# Substitutions in a minibinder against a DUF1203 protein

The target is a DUF1203 domain-containing protein from Pseudoalteromonas.

Target sequence: MTSKFRFVALKKEQFDSYMELSDEELAIHHAKWMIVDKEPGYPCRVSLEDAKIGERVLFIPYWHHDVQSAYRAMGTILVRERARNTQFEVNQVPTMLHHRFLSVKVYDSSNMMIAHDLAKGSELEVKLRSQFQNPNAAYIHLHYASPGCFCSAVYRA

Starting binder sequence: REEEVERTFAVMREKGVEERFDFRDPDDRAIIAQFVREYLIANGFDSSDEFIEYIIEEFEEEQ

Here is the predicted structure of the unmutated complex.
Amino acid sequence: MTSKFRFVALKKEQFDSYMELSDEELAIHHAKWMIVDKEPGYPCRVSLEDAKIGERVLFIPYWHHDVQSAYRAMGTILVRERARNTQFEVNQVPTMLHHRFLSVKVYDSSNMMIAHDLAKGSELEVKLRSQFQNPNAAYIHLHYASPGCFCSAVYRA
Amino acid sequence: REEEVERTFAVMREKGVEERFDFRDPDDRAIIAQFVREYLIANGFDSSDEFIEYIIEEFEEEQ
Repeated sequence: MTSKFRFVALKKEQFDSYMELSDEELAIHHAKWMIVDKEPGYPCRVSLEDAKIGERVLFIPYWHHDVQSAYRAMGTILVRERARNTQFEVNQVPTMLHHRFLSVKVYDSSNMMIAHDLAKGSELEVKLRSQFQNPNAAYIHLHYASPGCFCSAVYRA
Repeated sequence: REEEVERTFAVMREKGVEERFDFRDPDDRAIIAQFVREYLIANGFDSSDEFIEYIIEEFEEEQ
């Protein structure tokens, strides 16, 4: 048993400076606050938990694959105003993903996509372990299958 | 309204929802509903539970 993975969520500290900005200053960064009006519906990329009705979430563009390859990419993400950093165990899948449909993107050490798949959240553990059986698989990015936003990175553990 | 349904159907077909999910399985149906909900929210469309169920039922009938 050699294929192991670990989810690594974004860190709250990456967004601290935005939390202090006025609405006008946020708009310069193409960001804004949204008020959560449905549960589930607003998955946070820091805590990897769905935000609660009434909470503010930061809607912000983010370079989720900021690398020197053709797969360099950015897109919008959501971060809870009071997100707490989270840490995952080996082979642990965040519980909020159990009821989601995910795009699985596998990258090599040159940041080139070498495999891709779609997975129900209940299939993620098996599929992630399977993808890491390929020795060229350096890391995985998960996106929500729709609308396609970045969810989290997954590393070989 | 008609545009919203058409665009949602298009993404459901693009992702192979009709082939990957069993619409009779309540667990699968919950995942489809969440997929549709998040698409509707992201696009600023009506995301009421009634509209989500309408979309799923109409998509299922077309299969």

All structures and binding effects here are computed estimates that only experiments could confirm.

## Q34L+Y39G

The starting binder serves as the parent sequence, meaning the best design so far. In its helix 2, Q34 lies against target P40 and Y39 against target S146. Is Q34L+Y39G a better, worse or equivalent binder?

Prediction: Far worse, with no reliable binding pose. Leucine removes a polar amide, while glycine removes a ring and tends to destabilize helices. Either could be responsible.

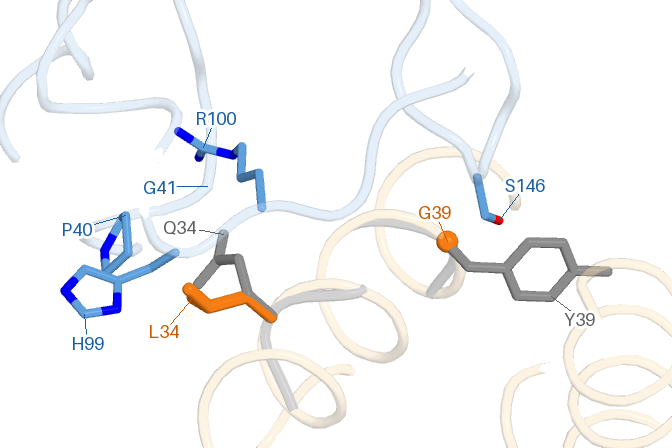
Q34L+Y39G overlaid on the parent's pose near target P40, R100 and S146, with old side chains gray, new ones orange and target residues blue. The close-ups each come from a single predicted structure, whose polar contacts are dashed; a bond that most other predictions lack is treated as absent in the text.

## R20G+E38D

Binder loop residue R20 rests on target F101 and L118, while E38 in helix 2 forms a salt bridge with target R100. If we introduce R20G+E38D, should the binder improve?

Prediction: No, expect a steep decline and an uncertain pose. Aspartate keeps the charge, whereas glycine strips away hydrophobic contact, making R20G the likelier cause.

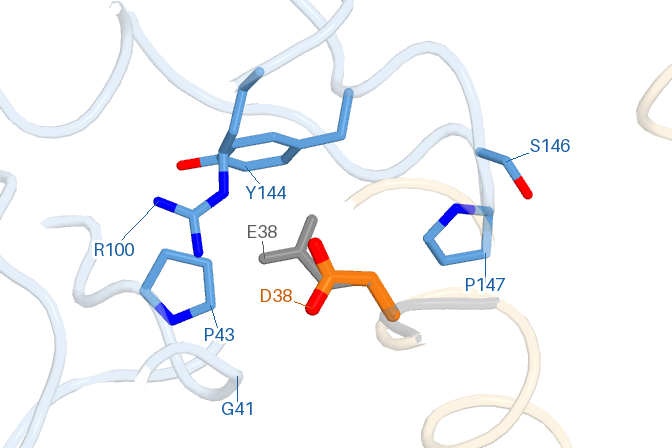
E38D overlaid on the parent's pose near target R100, S146 and P147.

## K15Y+E38R

K15, in binder helix 1, touches target L118 and hydrogen-bonds to the backbone of target A145. Binder E38 pairs with target R100. Does K15Y+E38R raise binding?

Prediction: It lowers it sharply, leaving no credible pose. Arginine probably repels R100, though the bulky tyrosine may also contribute.

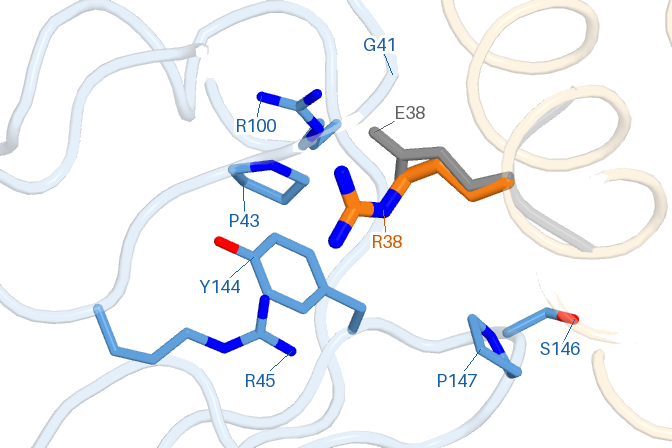
E38R overlaid on the parent's pose near target R45, R100 and Y144.

## I31T

I31, in binder helix 2, contacts target H99, R100, F101 and K120. Evaluate I31T: better, worse or equivalent?

Prediction: Better, so I31T enters the parent sequence. Threonine keeps these contacts except K120, while binder D27 gains a hydrogen bond to target H99 and binder A30 settles against it. A smaller, more polar residue may let the helix sit closer.

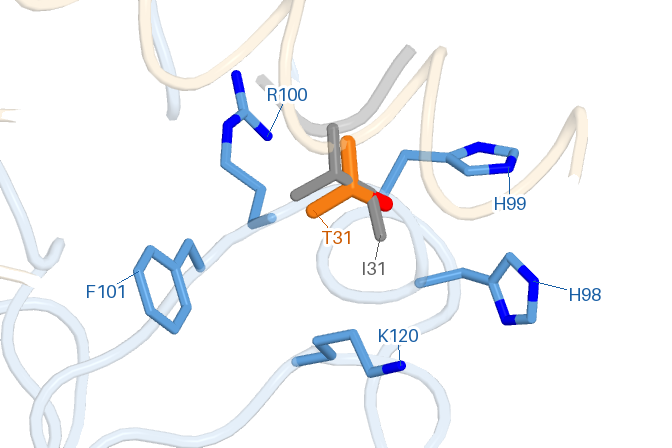
I31T with target H99, R100, F101 and K120.

## Q34T+E38L

Binder Q34 now touches target P40 and R100, and binder E38 still pairs with R100. Should we expect Q34T+E38L to help?

Prediction: No, expect much weaker binding and no dependable pose. Leucine cannot form the salt bridge and threonine has less reach than glutamine, but their effects cannot be separated.

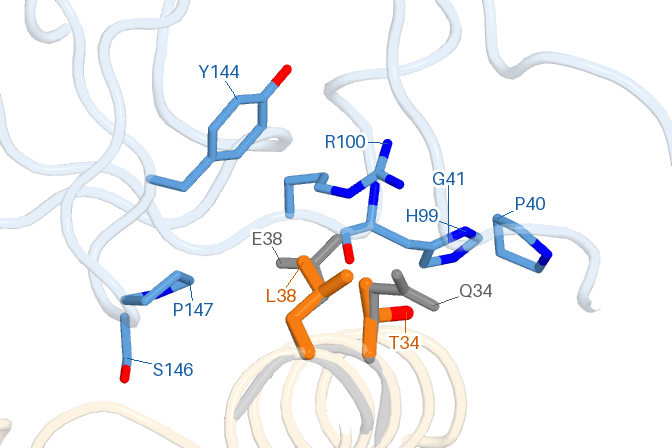
Q34T+E38L overlaid on the parent's pose near target P40 and R100.

## T31E

Binder T31 nestles against target H99, R100 and F101. Say whether T31E raises binding.

Prediction: It doesn't; binding falls steeply and the pose becomes uncertain. Despite the positive target residues nearby, this spot may be too confined for a longer, charged side chain.

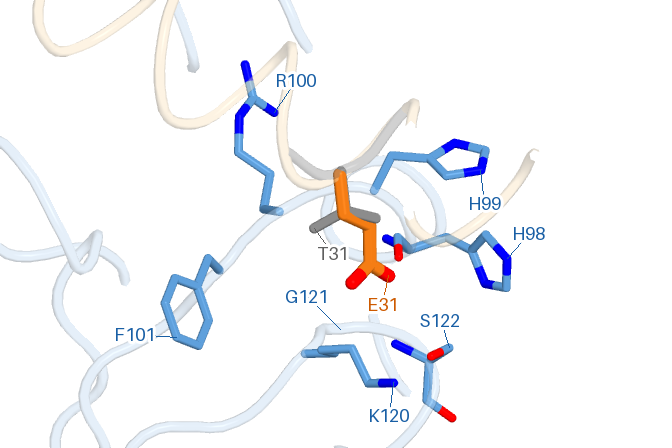
T31E overlaid on the parent's pose near target H99, R100, F101 and K120.

## S47D

S47, in a binder loop, hydrogen-bonds to target K38. Is S47D better, worse or equivalent?

Prediction: Equivalent, so the parent sequence keeps serine. Aspartate touches K38 and bonds to it through the backbone, but forms no salt bridge. Binder R37 also sits near that lysine, perhaps offsetting any attraction.

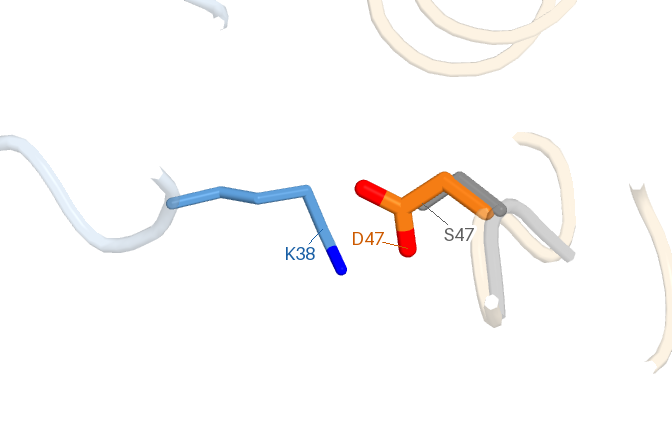
S47D with target K38.

## E38D

Binder E38 both leans on target R100 and pairs with its charge. If we introduce E38D alone, should the binder improve?

Prediction: Yes, improvement is expected, and E38D is carried forward. The salt bridge survives, binder D27 gains a hydrogen bond to target H98, and binder I41 meets target G41. The shorter acid may draw the surfaces together. This also points to R20G as the earlier liability, although the parent sequence has since changed.

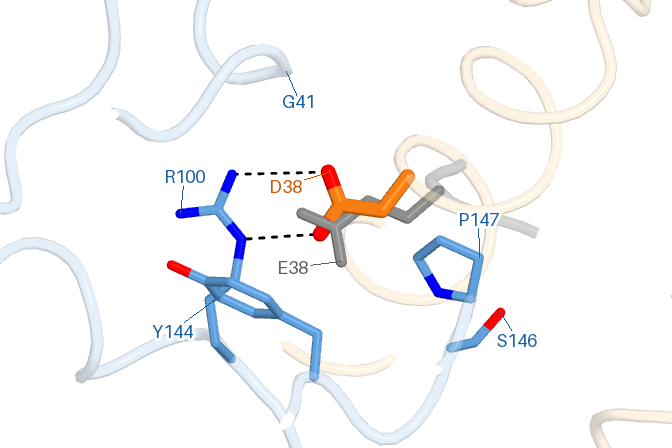
E38D with target G41, R100 and S146.

## V11L+E19Q

V11, in binder helix 1, only grazes target S146, and binder loop residue E19 makes no lasting target contact. Does V11L+E19Q raise binding?

Prediction: It does, and both substitutions join the parent sequence. L11 rests against S146, which gains backbone hydrogen bonds with binder F35 and Y39. Q19 stays out of contact. Leucine's extra reach is a plausible explanation, but neither substitution is tested alone.

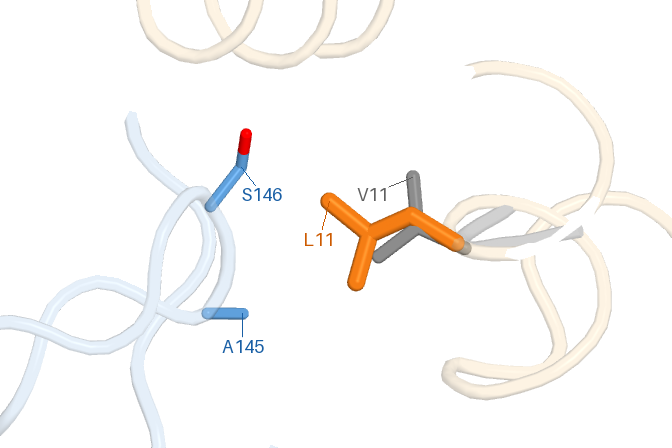
V11L with target A145 and S146.

## F21M+A30Y

Binder loop residue F21 lies on target F101 and K120, and A30 in helix 2 touches target H99. Evaluate F21M+A30Y: better, worse or equivalent?

Prediction: Far worse, without a trustworthy pose. Methionine gives up aromatic packing, and tyrosine may crowd H99; either or both could matter.

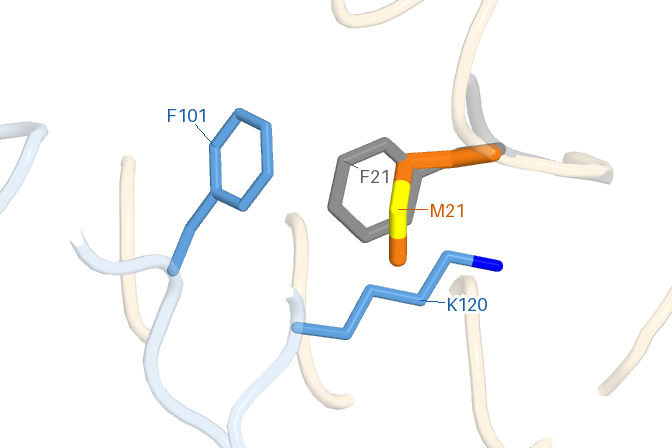
F21M overlaid on the parent's pose near target F101 and K120.

## K15L

Binder K15 now sits against target A145. Should we expect K15L to improve the binder?

Prediction: No, expect a decline. Leucine touches target F101 as well as A145, but target S146 loses its contact with binder L11 and its backbone hydrogen bonds with binder F35 and Y39. The branched side chain seems to gain local packing by disturbing the neighboring fit.

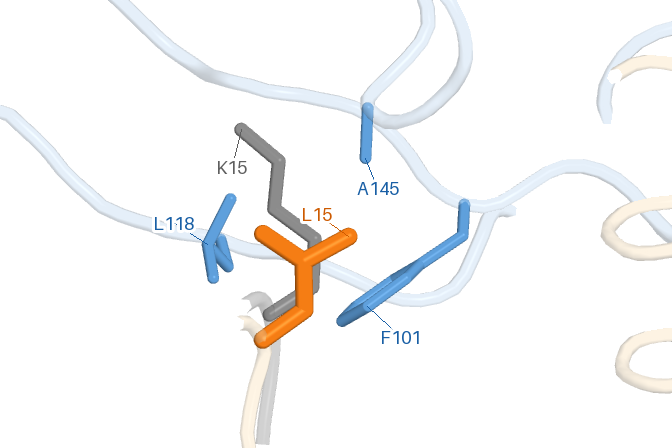
K15L with target F101, L118 and A145.

## D27E+A42F

In binder helix 2, D27 hydrogen-bonds to target H98 and H99, and A42 touches target P147. Say whether D27E+A42F raises binding.

Prediction: It does, and the parent sequence takes both. E27 keeps the histidine bonds and F42 still meets P147. Aromatic rings pack well on proline, which may explain the gain, though the contact partners are unchanged.

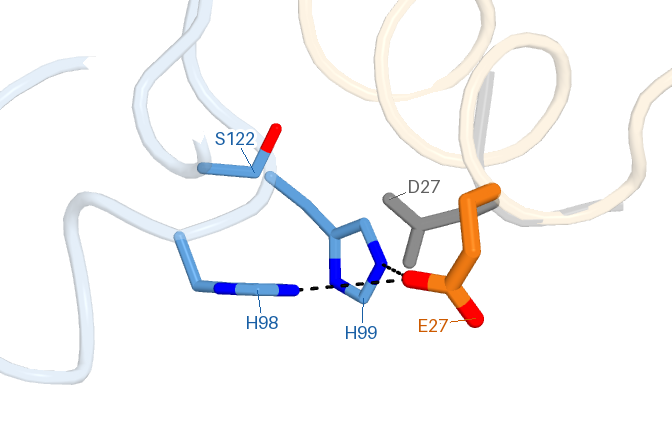
D27E with target H98, H99 and S122.

## T31S

Binder T31 now contacts target H99 and R100. Is T31S better, worse or equivalent?

Prediction: Equivalent, and threonine stays. Serine touches only H99, suggesting that being small and uncharged matters more here than contact with R100.

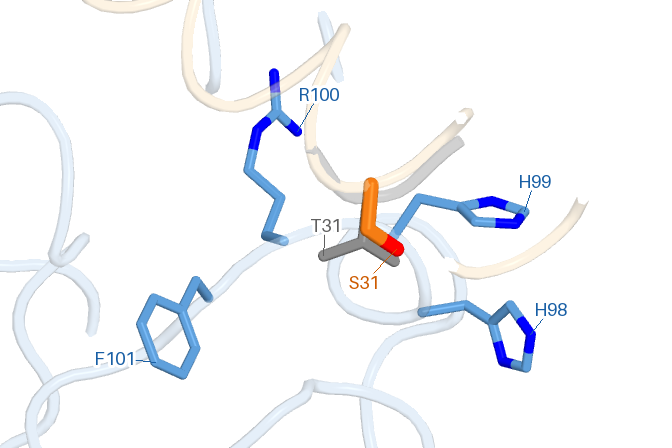
T31S with target H99, R100 and F101.

## E27Q+F35S

Binder E27 hydrogen-bonds to target H98 and H99. F35, in binder helix 2, lies across target F101, A145 and S146, with a backbone hydrogen bond to S146. Would E27Q+F35S improve the binder?

Prediction: No, expect a large decline. Q27 loses its hold on the histidines, and S35 retains only a hydrogen bond to S146. Binder A30 and Y39 lose contacts too. Removing the acid and removing the central ring could each be costly.

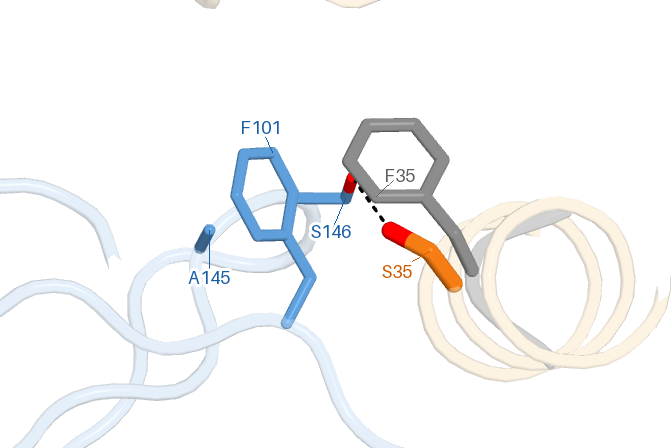
F35S with target F101, A145 and S146.

## E27D+E58A

Binder E27 engages target H98 and H99, while E58 in helix 3 has no persistent target contact. Does E27D+E58A raise binding?

Prediction: It doesn't; binding is about flat, and neither substitution is kept. D27 makes the same hydrogen bonds and A58 stays off the interface. Either acid appears to suit position 27, indirectly favoring A42F as the source of the earlier gain.

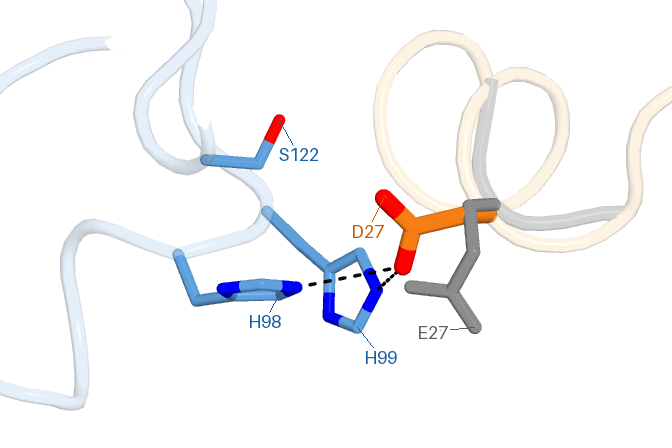
E27D with target H98, H99 and S122.

## L11F+D38S

Binder L11 touches target S146, and binder D38 forms the salt bridge with target R100. Evaluate L11F+D38S: better, worse or equivalent?

Prediction: Far worse, with no reliable pose. Serine removes the negative charge, and phenylalanine may be too large beside S146. Every mutant lacking an acid at 38 fares badly, but each carries another substitution.

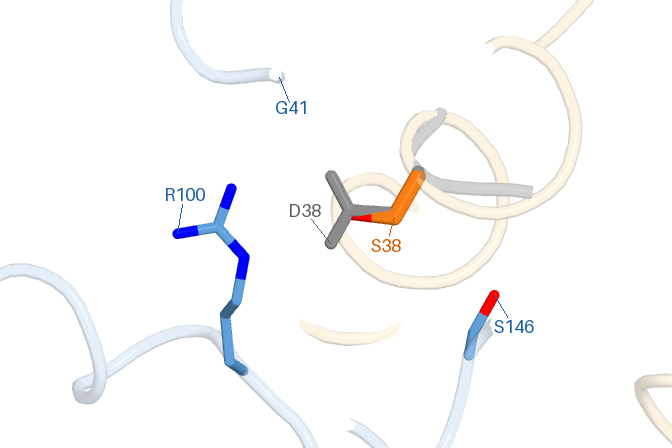
D38S overlaid on the parent's pose near target G41, R100 and S146.

## Q34H

Binder Q34 contacts target P40 and R100 and hydrogen-bonds to the P40 backbone. If we introduce Q34H, should the binder improve?

Prediction: No, expect much weaker binding. Histidine touches both residues and adds target H99, but the hydrogen bond disappears. Its rigid ring probably cannot reproduce the geometry of glutamine's amide.

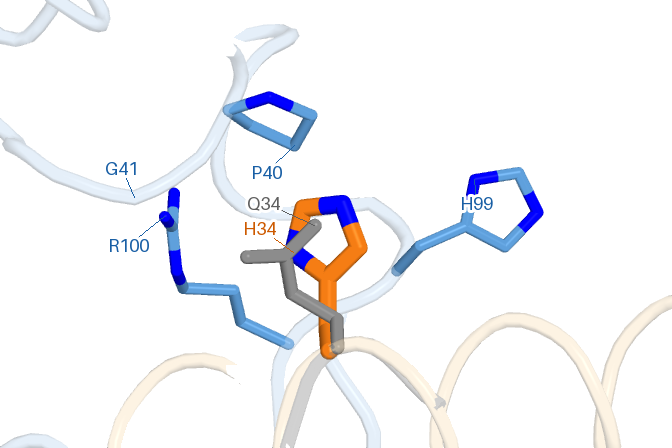
Q34H with target P40, H99 and R100.

## R20K

Binder R20 rests on target F101 and L118 and makes a backbone hydrogen bond with target K120. Say whether R20K raises binding.

Prediction: It doesn't; binding is essentially level, and arginine stays. Lysine preserves these interactions, and binder F42 additionally meets target C149. The long hydrocarbon stem probably matters more than the type of charged tip.

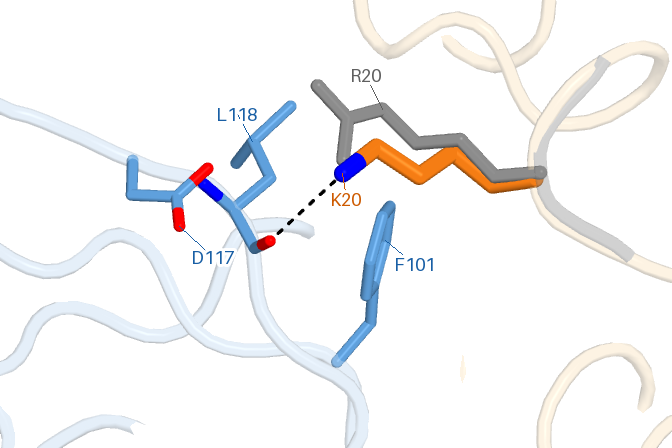
R20K with target F101, D117 and L118.

## What the predictions favor

The best design carries V11L+E19Q+D27E+I31T+E38D+A42F. It has a confidently modelled interface and is predicted to bind far better than the starting design.

Final binder sequence: REEEVERTFALMREKGVEQRFDFRDPEDRATIAQFVRDYLIFNGFDSSDEFIEYIIEEFEEEQ

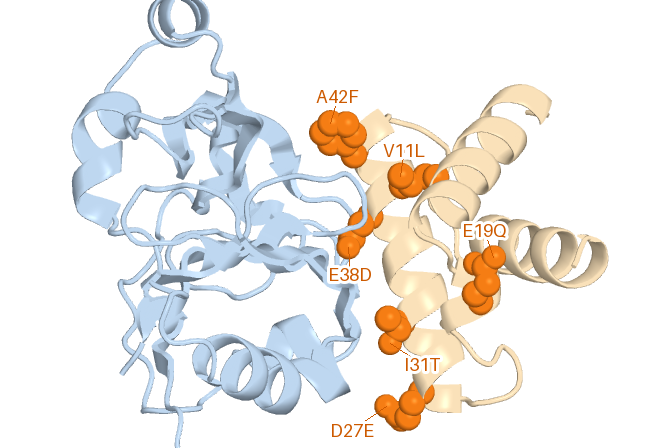
The final complex, with the target pale blue, the binder pale orange and side chains that differ from the start as orange spheres.

Binder helix 2 carries most of the modelled interface. The predictions favor an acid at 27 for target H98 and H99, a small uncharged residue at 31, glutamine at 34 for the target P40 backbone, and aspartate at 38 for target R100. Binder D28 and D49, never varied, pair with target K120 and K38.

Support for the packing residues comes largely from double mutants. It favors binder F21 and F35 against target F101, F42 against target P147, L11 beside target S146, and arginine or lysine at 20 across target F101 and L118.

The clearest substitutions to avoid are K15L, T31E and Q34H. Glycine at binder 20 or 39, bulky rings at 11, 15 or 30, and loss of the acid at 38 also look risky, though none is isolated. Extra contact seems unhelpful when it costs the hydrogen bonds to target P40 or S146.